The target was a CdiI immunity protein domain-containing protein from Streptomyces.

Target sequence: MAENVQADPRFRNFFRAYLDLERGYENTGHLRRTLWSFRESYVALIRSGFEQIMSDGDFGIAEYERLTDIEFPDRETLHAYLRDMYDYLFGDAPEQPMPPG

Starting nanobody, numbered sequentially along the chain: QVQLQESGGGLVQAGGSLRLSCAASGNISIIREMGWYRQAPGKEREFVAGITRIFAYYADSVKGRFTISRDNAKNTVYLQMNSLKPEDTAVYYCAARPFGSTAPYWGQGTQVTVSS

Computed backbone of the complex, before any changes:
């Protein structure tokens, strides 16, 4: 069953807790470690949610601003950031990406 | 600098298939995402497909027909284009994006022409 993970409160709260206006511009370098300290089921939920929104042609800057209070200049810039964040959290990218500005 | 060399374009009848390749060379360690864009005459360049080291994604117009893949040992990405339609006719450009940047490197393009 394909779940609508991007609507799941746990997924949305990840952005509010770690990637919002207060936190998203802080490059602490710890978010990957923090995420992987949670239960595997939570980590899998977050991974699945990122994959869903990165593939969603309708996920755009207005929805991201509602989650985080961060304004991106356009959809392409937002999705490049999300793909880099995915590479950081779940791949082997060495540094956390920063939002514009 | 990063250099991109596309190959595999050509003329094909509708319903046919082509496979594009894009080999990257130069300072490739900074490249974590590659992909394909296309531009038909009189139209804006549009996204086709992209791939990071761990994730592939597609424009809606090509989902189910095109597959992007990557050979990390060769620093090469491929675009397998099946069930081609005349509307797929365009110059196809390889793009490579450094992590944290919105300014990709571009190839010179390869022509794909799909005849009725």
């Amino acid at each position: 069953m394909a779940e609508n993970v991007q609507a799941d409160p746990r997924f949305r709260n990840f952005f509010r807790a770690y990637l919002d206006l207060e936190r998203g511009y802080e490059n602490t370098g710890h978010l990957r470690r923090t995420l992987w300290s949670f239960r595997e089921s939570y980590v899998a939920l977050i991974r699945s949610g990122f994959e869903q929104i990165m593939s969603d042609g309708d996920f755009g800057i207005a929805e991201y601003e509602r989650l985080t209070d961060i304004e991106f200049p356009d959809r392409e810039t937002l999705h490049a950031y999300l793909r880099d964040m995915y590479d950081y959290l779940f791949g082997d990218a060495p540094e956390q990406p920063m939002p514009p500005g | 600098q990063v250099q991109l060399q596309e190959s595999g374009g050509g003329l094909v009848q509708a319903g046919g298939s082509l496979r594009l390749s894009c080999a990257a060379s130069g300072n490739i360690s900074i490249i974590r995402e590659m992909g394909w864009y296309r531009q038909a005459p009189g139209k804006e360049r549009e996204f086709v497909a992209g791939i990071t080291r761990i994730f592939a994604y597609y424009a809606d117009s090509v989902k189910g027909r095109f597959t992007i893949s990557r050979d990390n040992a060769k620093n090469t990405v491929y675009l397998q284009m099946n069930s081609l339609k005349p509307e797929d006719t365009a110059v196809y450009y390889c793009a490579a994006r450094p992590f944290g940047s919105t300014a990709p490197y571009w190839g010179q393009g390869t022509q794909v022409t799909v005849s009725s």

All structures and binding effects described here were computed by a model, and experiments might show something different.

The first mutant combined R32->N in the binder's CDR1 with R97->P and F99->L in CDR3. R32 had formed salt bridges with target D87 and D92, R97 had paired with target D84, and F99 had rested against target D84, A93, E95 and P97. The combination was predicted to weaken binding greatly. No reliable binding geometry emerged, possibly because both salt-bridging arginines were gone, and the starting nanobody remained the reference.

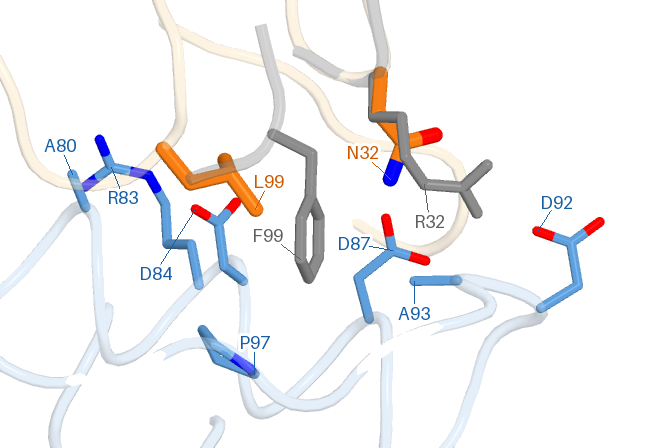
F99->L and R32->N are overlaid on the reference pose near target D84, D87, D92 and A93, with old side chains gray, new ones orange and target residues blue. Only one of the repeated predictions is pictured each time, with dashes for its possible hydrogen bonds; the text goes by what most predictions agree on, which may be fewer bonds.

The substitution Y57->R changed a CDR2 tyrosine that lay against target R83 and hydrogen-bonded to it. It was predicted to be strongly deleterious. The binder could not be placed with confidence, plausibly because a positive charge now faced the target arginine.

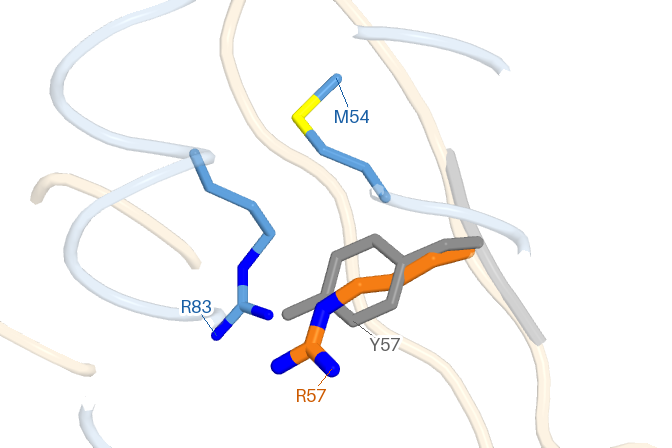
Y57->R is overlaid on the reference pose beside target M54 and R83.

In CDR1, R32->K kept the charge of a residue that contacted target D87, D92 and A93. This was predicted to impair binding. The lysine touched only target D84, and binder F99 lost its contacts with target A93 and E95. Positive charge alone apparently could not reproduce the arginine's salt bridges.

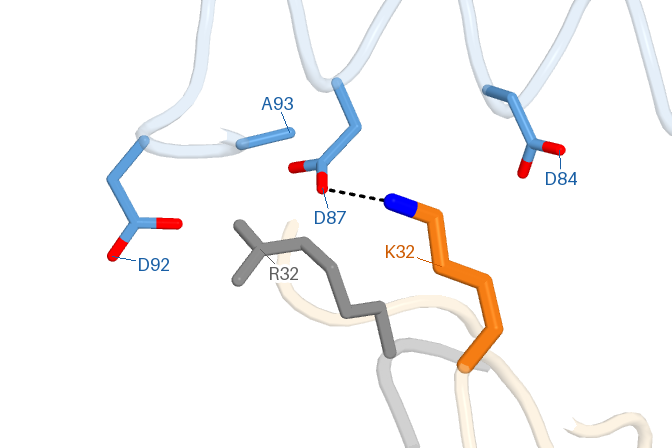
R32->K is shown with target D84, D87, D92 and A93.

R97->L replaced the CDR3 arginine that sat on target A80 and paired with target D84, close to the like charge of target R83. A large loss of binding was predicted, with no dependable model of the complex. The salt bridge probably outweighed any repulsion from R83.

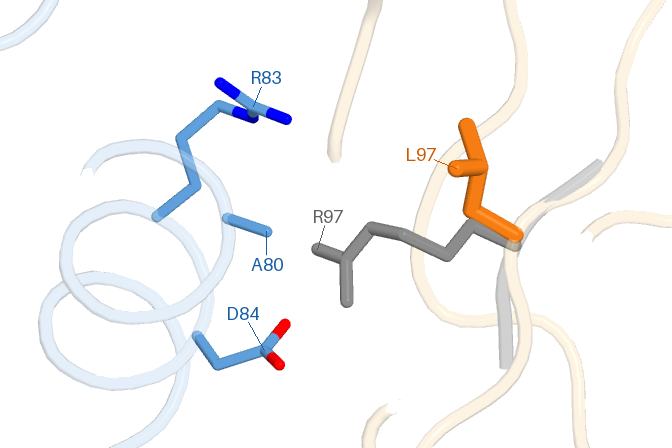
R97->L is overlaid on the reference pose near target A80, R83 and D84.

F55->Y added a hydroxyl to a CDR2 ring nestled against target E51, M54 and Y86. The substitution was predicted to weaken binding. The tyrosine kept those contacts and hydrogen-bonded to the E51 backbone, but binder R32 lost both salt bridges, suggesting that the local gain carried a cost elsewhere.

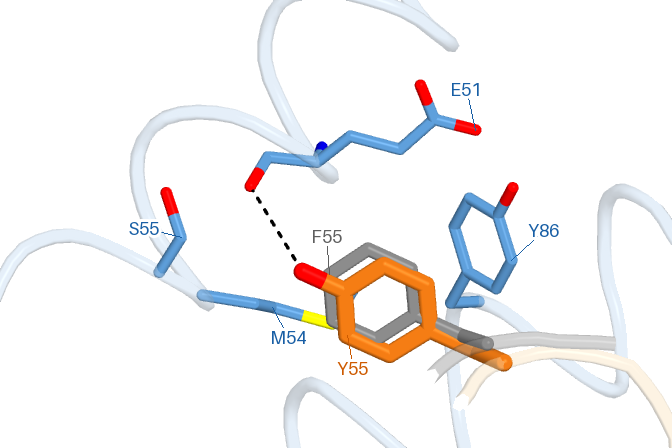
F55->Y is shown with target E51, M54, S55 and Y86.

F99->Y made the same chemical change in CDR3, where the ring touched target D84, A93, E95 and P97. It was predicted to strengthen binding, and this mutant became the reference. The tyrosine stayed against target D84 and A93 and hydrogen-bonded to the backbones of D84 and E95. These bonds likely outweighed the loss of a salt bridge between binder R53 and target D92.

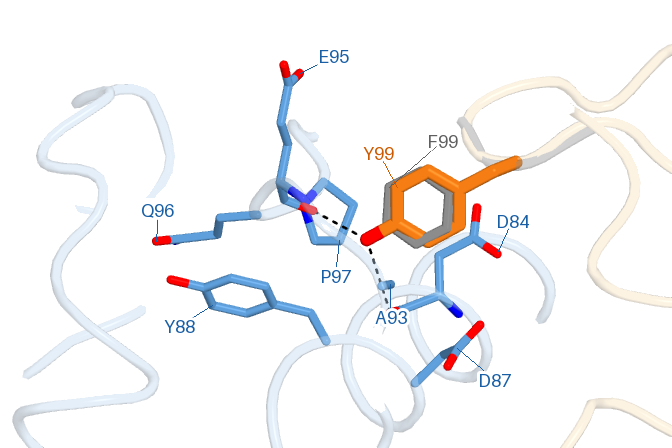
F99->Y is shown with target D84, A93, E95 and P97.

The next mutant joined R32->G in CDR1 to G100->N and P104->K in CDR3. R32 had paired with target D87 and D92, the G100 backbone had hydrogen-bonded to target D84, and P104 had made no consistent contact. Together they were predicted to improve binding, and all three were carried forward. N100 kept the backbone bond, lay against target P97 and hydrogen-bonded to the backbone of target M98, while K104 formed a salt bridge with target E76. G32 only grazed target D87, so the CDR3 gains may have compensated for the missing arginine, although no substitution was tested alone.

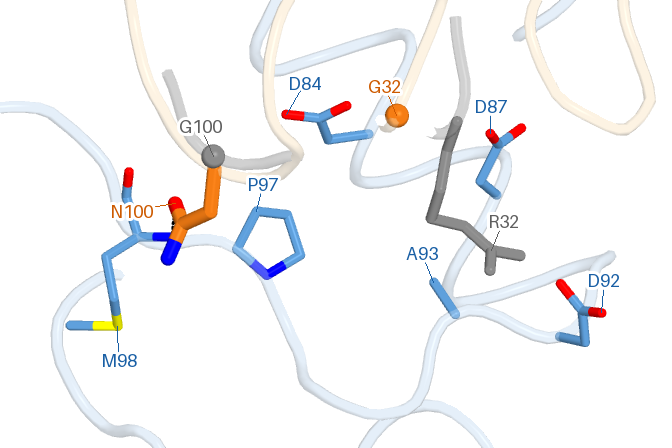
G100->N and R32->G are shown with target D84, D87, D92, P97 and M98.

T52->H in CDR2 was then combined with R97->M and Y99->R. Binder T52 had touched target R83 and hydrogen-bonded to target D87, R97 had engaged target A80 and D84, and Y99 had bonded to the target backbone at D84 and E95. The set was predicted to impair binding severely. No trustworthy pose was found, as with R97->L, so losing that arginine may have been sufficient.

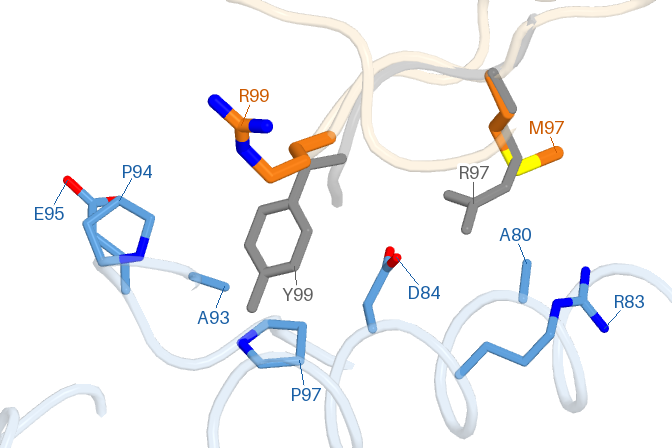
Y99->R and R97->M are overlaid on the reference pose near target A80, R83, D84 and E95.

Another mutant carried E33->D in CDR1, A56->P in CDR2 and Y99->R in CDR3. E33 had formed a salt bridge with target R83, A56 had lacked a steady partner, and Y99 had contacted target D84, A93, E95 and P97. This combination was predicted to be beneficial and became the reference. The shorter D33 kept the salt bridge and also pressed against R83, P56 made no lasting contact, and R99 touched only target D84. Elsewhere, the backbone of binder R53 gained a hydrogen bond to target D87, and binder T102 reached target E76. Since position 99 lost contacts, a better overall fit seemed the likelier explanation, but the credit could not be assigned.

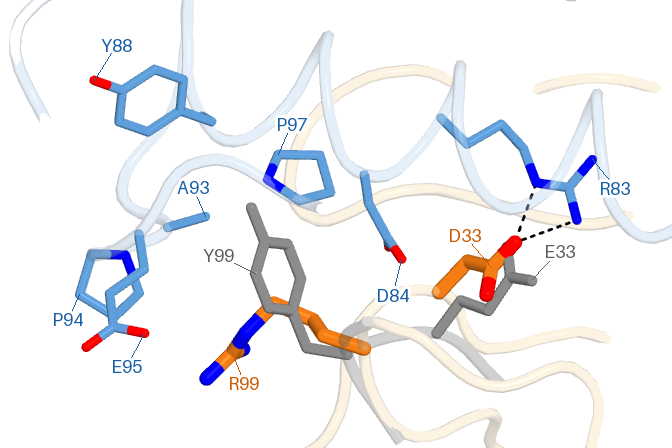
Y99->R and E33->D are shown with target R83, D84, A93 and E95.

T52->F put a large ring where the binder's threonine had touched target R83 and hydrogen-bonded to target D87. Binding was predicted to weaken. The phenylalanine reached target M54, R83, Y86 and D87 but could not supply the hydrogen bond, and neighboring R53 switched its salt bridge from target D92 to D87. Broader packing apparently did not repay the disturbed polar contacts.

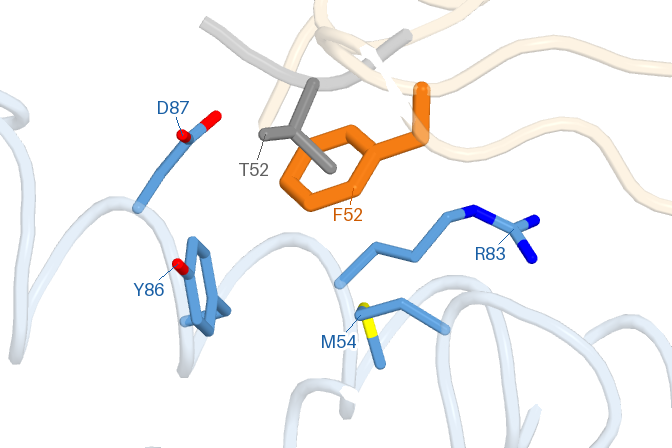
T52->F is shown with target M54, R83, Y86 and D87.

T52->V, Y57->F and R97->L removed the binder's polar groups that met target D87, R83 and D84, respectively. The mutant was predicted to be highly deleterious, and its position on the target was uncertain. Because R97->L alone had done the same, little could be learned about the two hydroxyls.

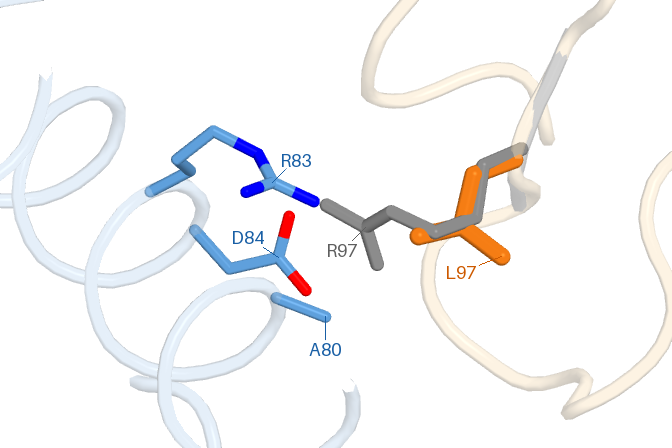
R97->L is overlaid on the reference pose beside target A80, R83 and D84.

T52->I, R53->K and N100->Q came next. Binder T52 had contacted target R83 and D87, R53 had engaged target D87 and D92, and N100 had linked target D84, P97 and M98. These substitutions were predicted to impair binding. Q100 preserved the asparagine's contacts and K53 still paired with D92, but both hydrogen bonds to D87 disappeared, and binder I54 left target Y86 and F90. The cost therefore probably arose in CDR2.

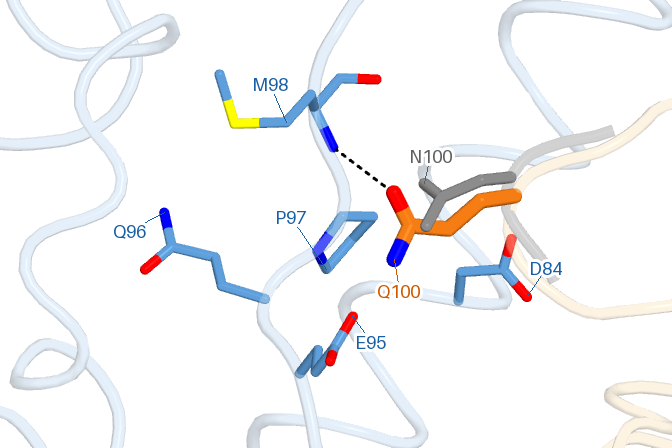
N100->Q is shown with target D84, P97 and M98.

D33->W, T52->M and R97->Y changed one residue in each CDR, where the old side chains had made polar contacts with target R83, D87 and D84, respectively. They were predicted to weaken binding sharply. No credible complex resulted, perhaps because bulky, uncharged groups could not satisfy this charged stretch of helix.

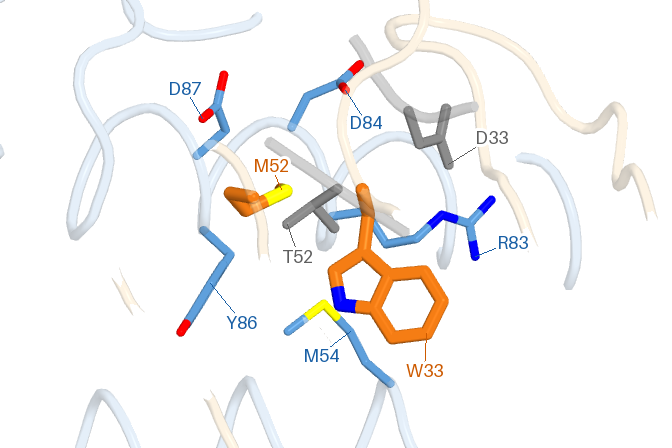
T52->M and D33->W are shown with target R83, D84, Y86 and D87.

R97->M was also tested alone, replacing the binder arginine that hydrogen-bonded to the backbone of target A80 and paired with target D84. It was predicted to impair binding greatly, leaving the pose unresolved. Methionine is long and flexible but uncharged, which suggested that the site needed the arginine's charged, hydrogen-bonding tip.

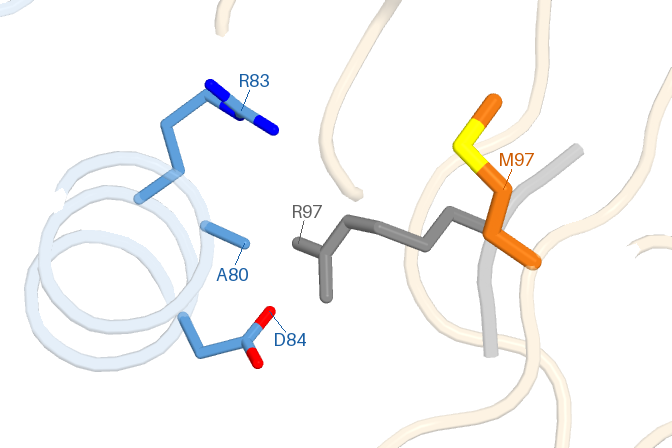
R97->M is shown with target A80, R83 and D84.

A mutant with D33->G, Y57->R and R97->F altered two binder residues that held target R83 and one that held target D84. The prediction was strongly deleterious, and no reliable contacts could be assigned. This agreed with the single substitutions at positions 57 and 97, leaving the effect of D33->G unknown.

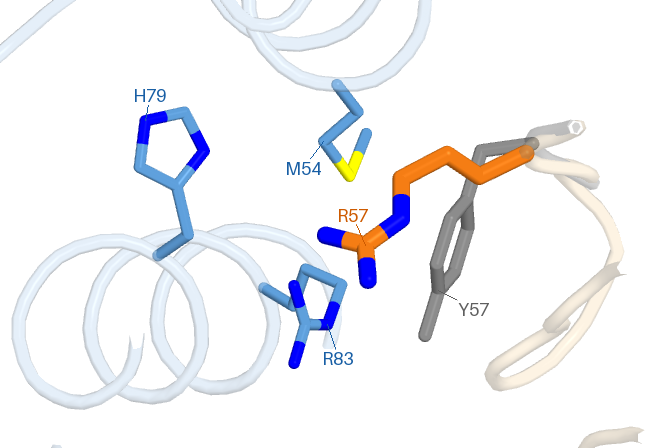
Y57->R is overlaid on the reference pose near target M54, H79 and R83.

D33->N, R53->G and F55->S replaced the binder's salt-bridge partners for target R83 and D92, along with the ring against target E51, M54 and Y86. Binding was predicted to be much weaker. The nanobody found no convincing placement even with R97 intact, suggesting that this arginine needed support from the other loops.

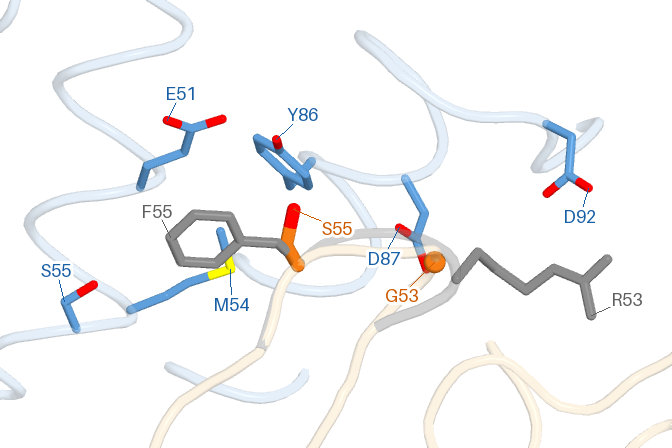
F55->S and R53->G are overlaid on the reference pose near target E51, M54, Y86, D87 and D92.

R53->K was combined with N100->I and T102->Y. Binder R53 had contacted target D87 and D92, N100 had met target D84, P97 and M98, and T102 had rested on target E76 and T77. The mutant was predicted to impair binding markedly. K53 lacked the D92 salt bridge, I100 lost the hydrogen bond to M98, and Y102 lay on target T77 and A80, while binder R97 lost its bond to the A80 backbone. These polar losses probably added up.

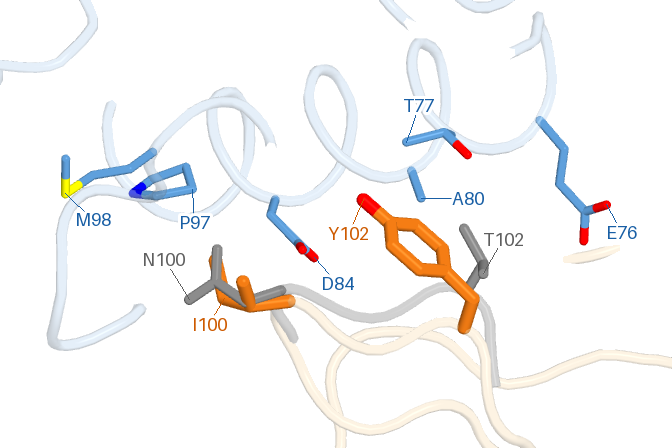
T102->Y and N100->I are shown with target E76, T77, A80, P97 and M98.

R53->H, R99->N and S101->V were made together. Binder R53 had engaged target D87 and D92, R99 had leaned on target D84, and S101 had only brushed target A80. They were predicted to weaken binding substantially. The nanobody shifted, none of the new side chains held a steady contact, and binder I54 and N100 lost their links to target F90 and M98, respectively. Removing two positive charges from beside an acidic surface was one plausible cause.

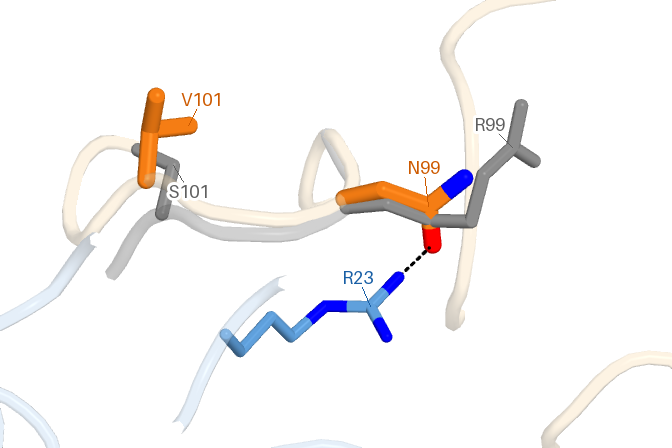
R99->N and S101->V are shown with target R23, with the reference binder overlaid on the mutant's pose.

The best design overall was the reference established by E33->D, A56->P and Y99->R, which also carried R32->G, G100->N and P104->K. It was predicted to bind far better than the starting nanobody, and its interface was modelled with confidence.

Final sequence: QVQLQESGGGLVQAGGSLRLSCAASGNISIIGDMGWYRQAPGKEREFVAGITRIFPYYADSVKGRFTISRDNAKNTVYLQMNSLKPEDTAVYYCAARPRNSTAKYWGQGTQVTVSS

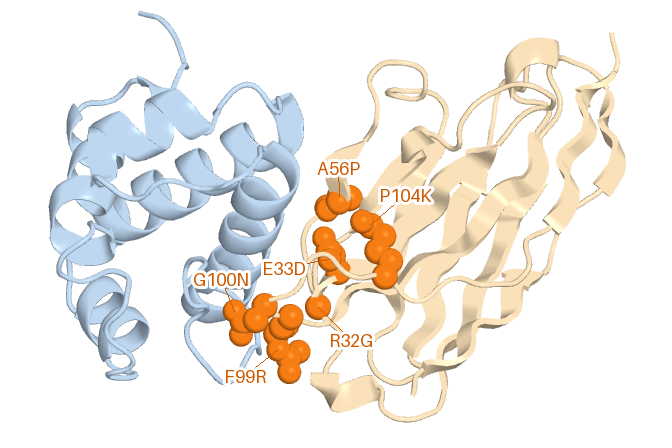
The whole final complex is shown with the target pale blue, the binder pale orange and the side chains that differ from the start as orange spheres.

The predictions favored a binder that matched the charges along the target helix bearing R83, D84 and D87. The clearest preferences were arginine at binder position 97, facing target D84, and tyrosine over arginine at 57, against target R83. The best design also met R83 with an acidic residue at 33, hydrogen-bonded to D87 through a small threonine at 52, and reached target D92 with arginine at 53. Hydrophobic binder residues I54 and F55 covered target M54, Y86 and F90. In CDR3, N100 and K104 extended the interface to target M98 and E76, although their predicted benefit was seen only in combination. Binder positions 32 and 99 were more adaptable, accepting glycine and arginine, respectively, alongside other substitutions.

Above all, the predictions argued against an uncharged replacement for binder R97 or an arginine at position 57. They also disfavored a bulky hydrophobic residue at 52, tyrosine at 55 and lysine in place of arginine at 32. Added packing was generally not favored when it cost existing salt bridges or hydrogen bonds.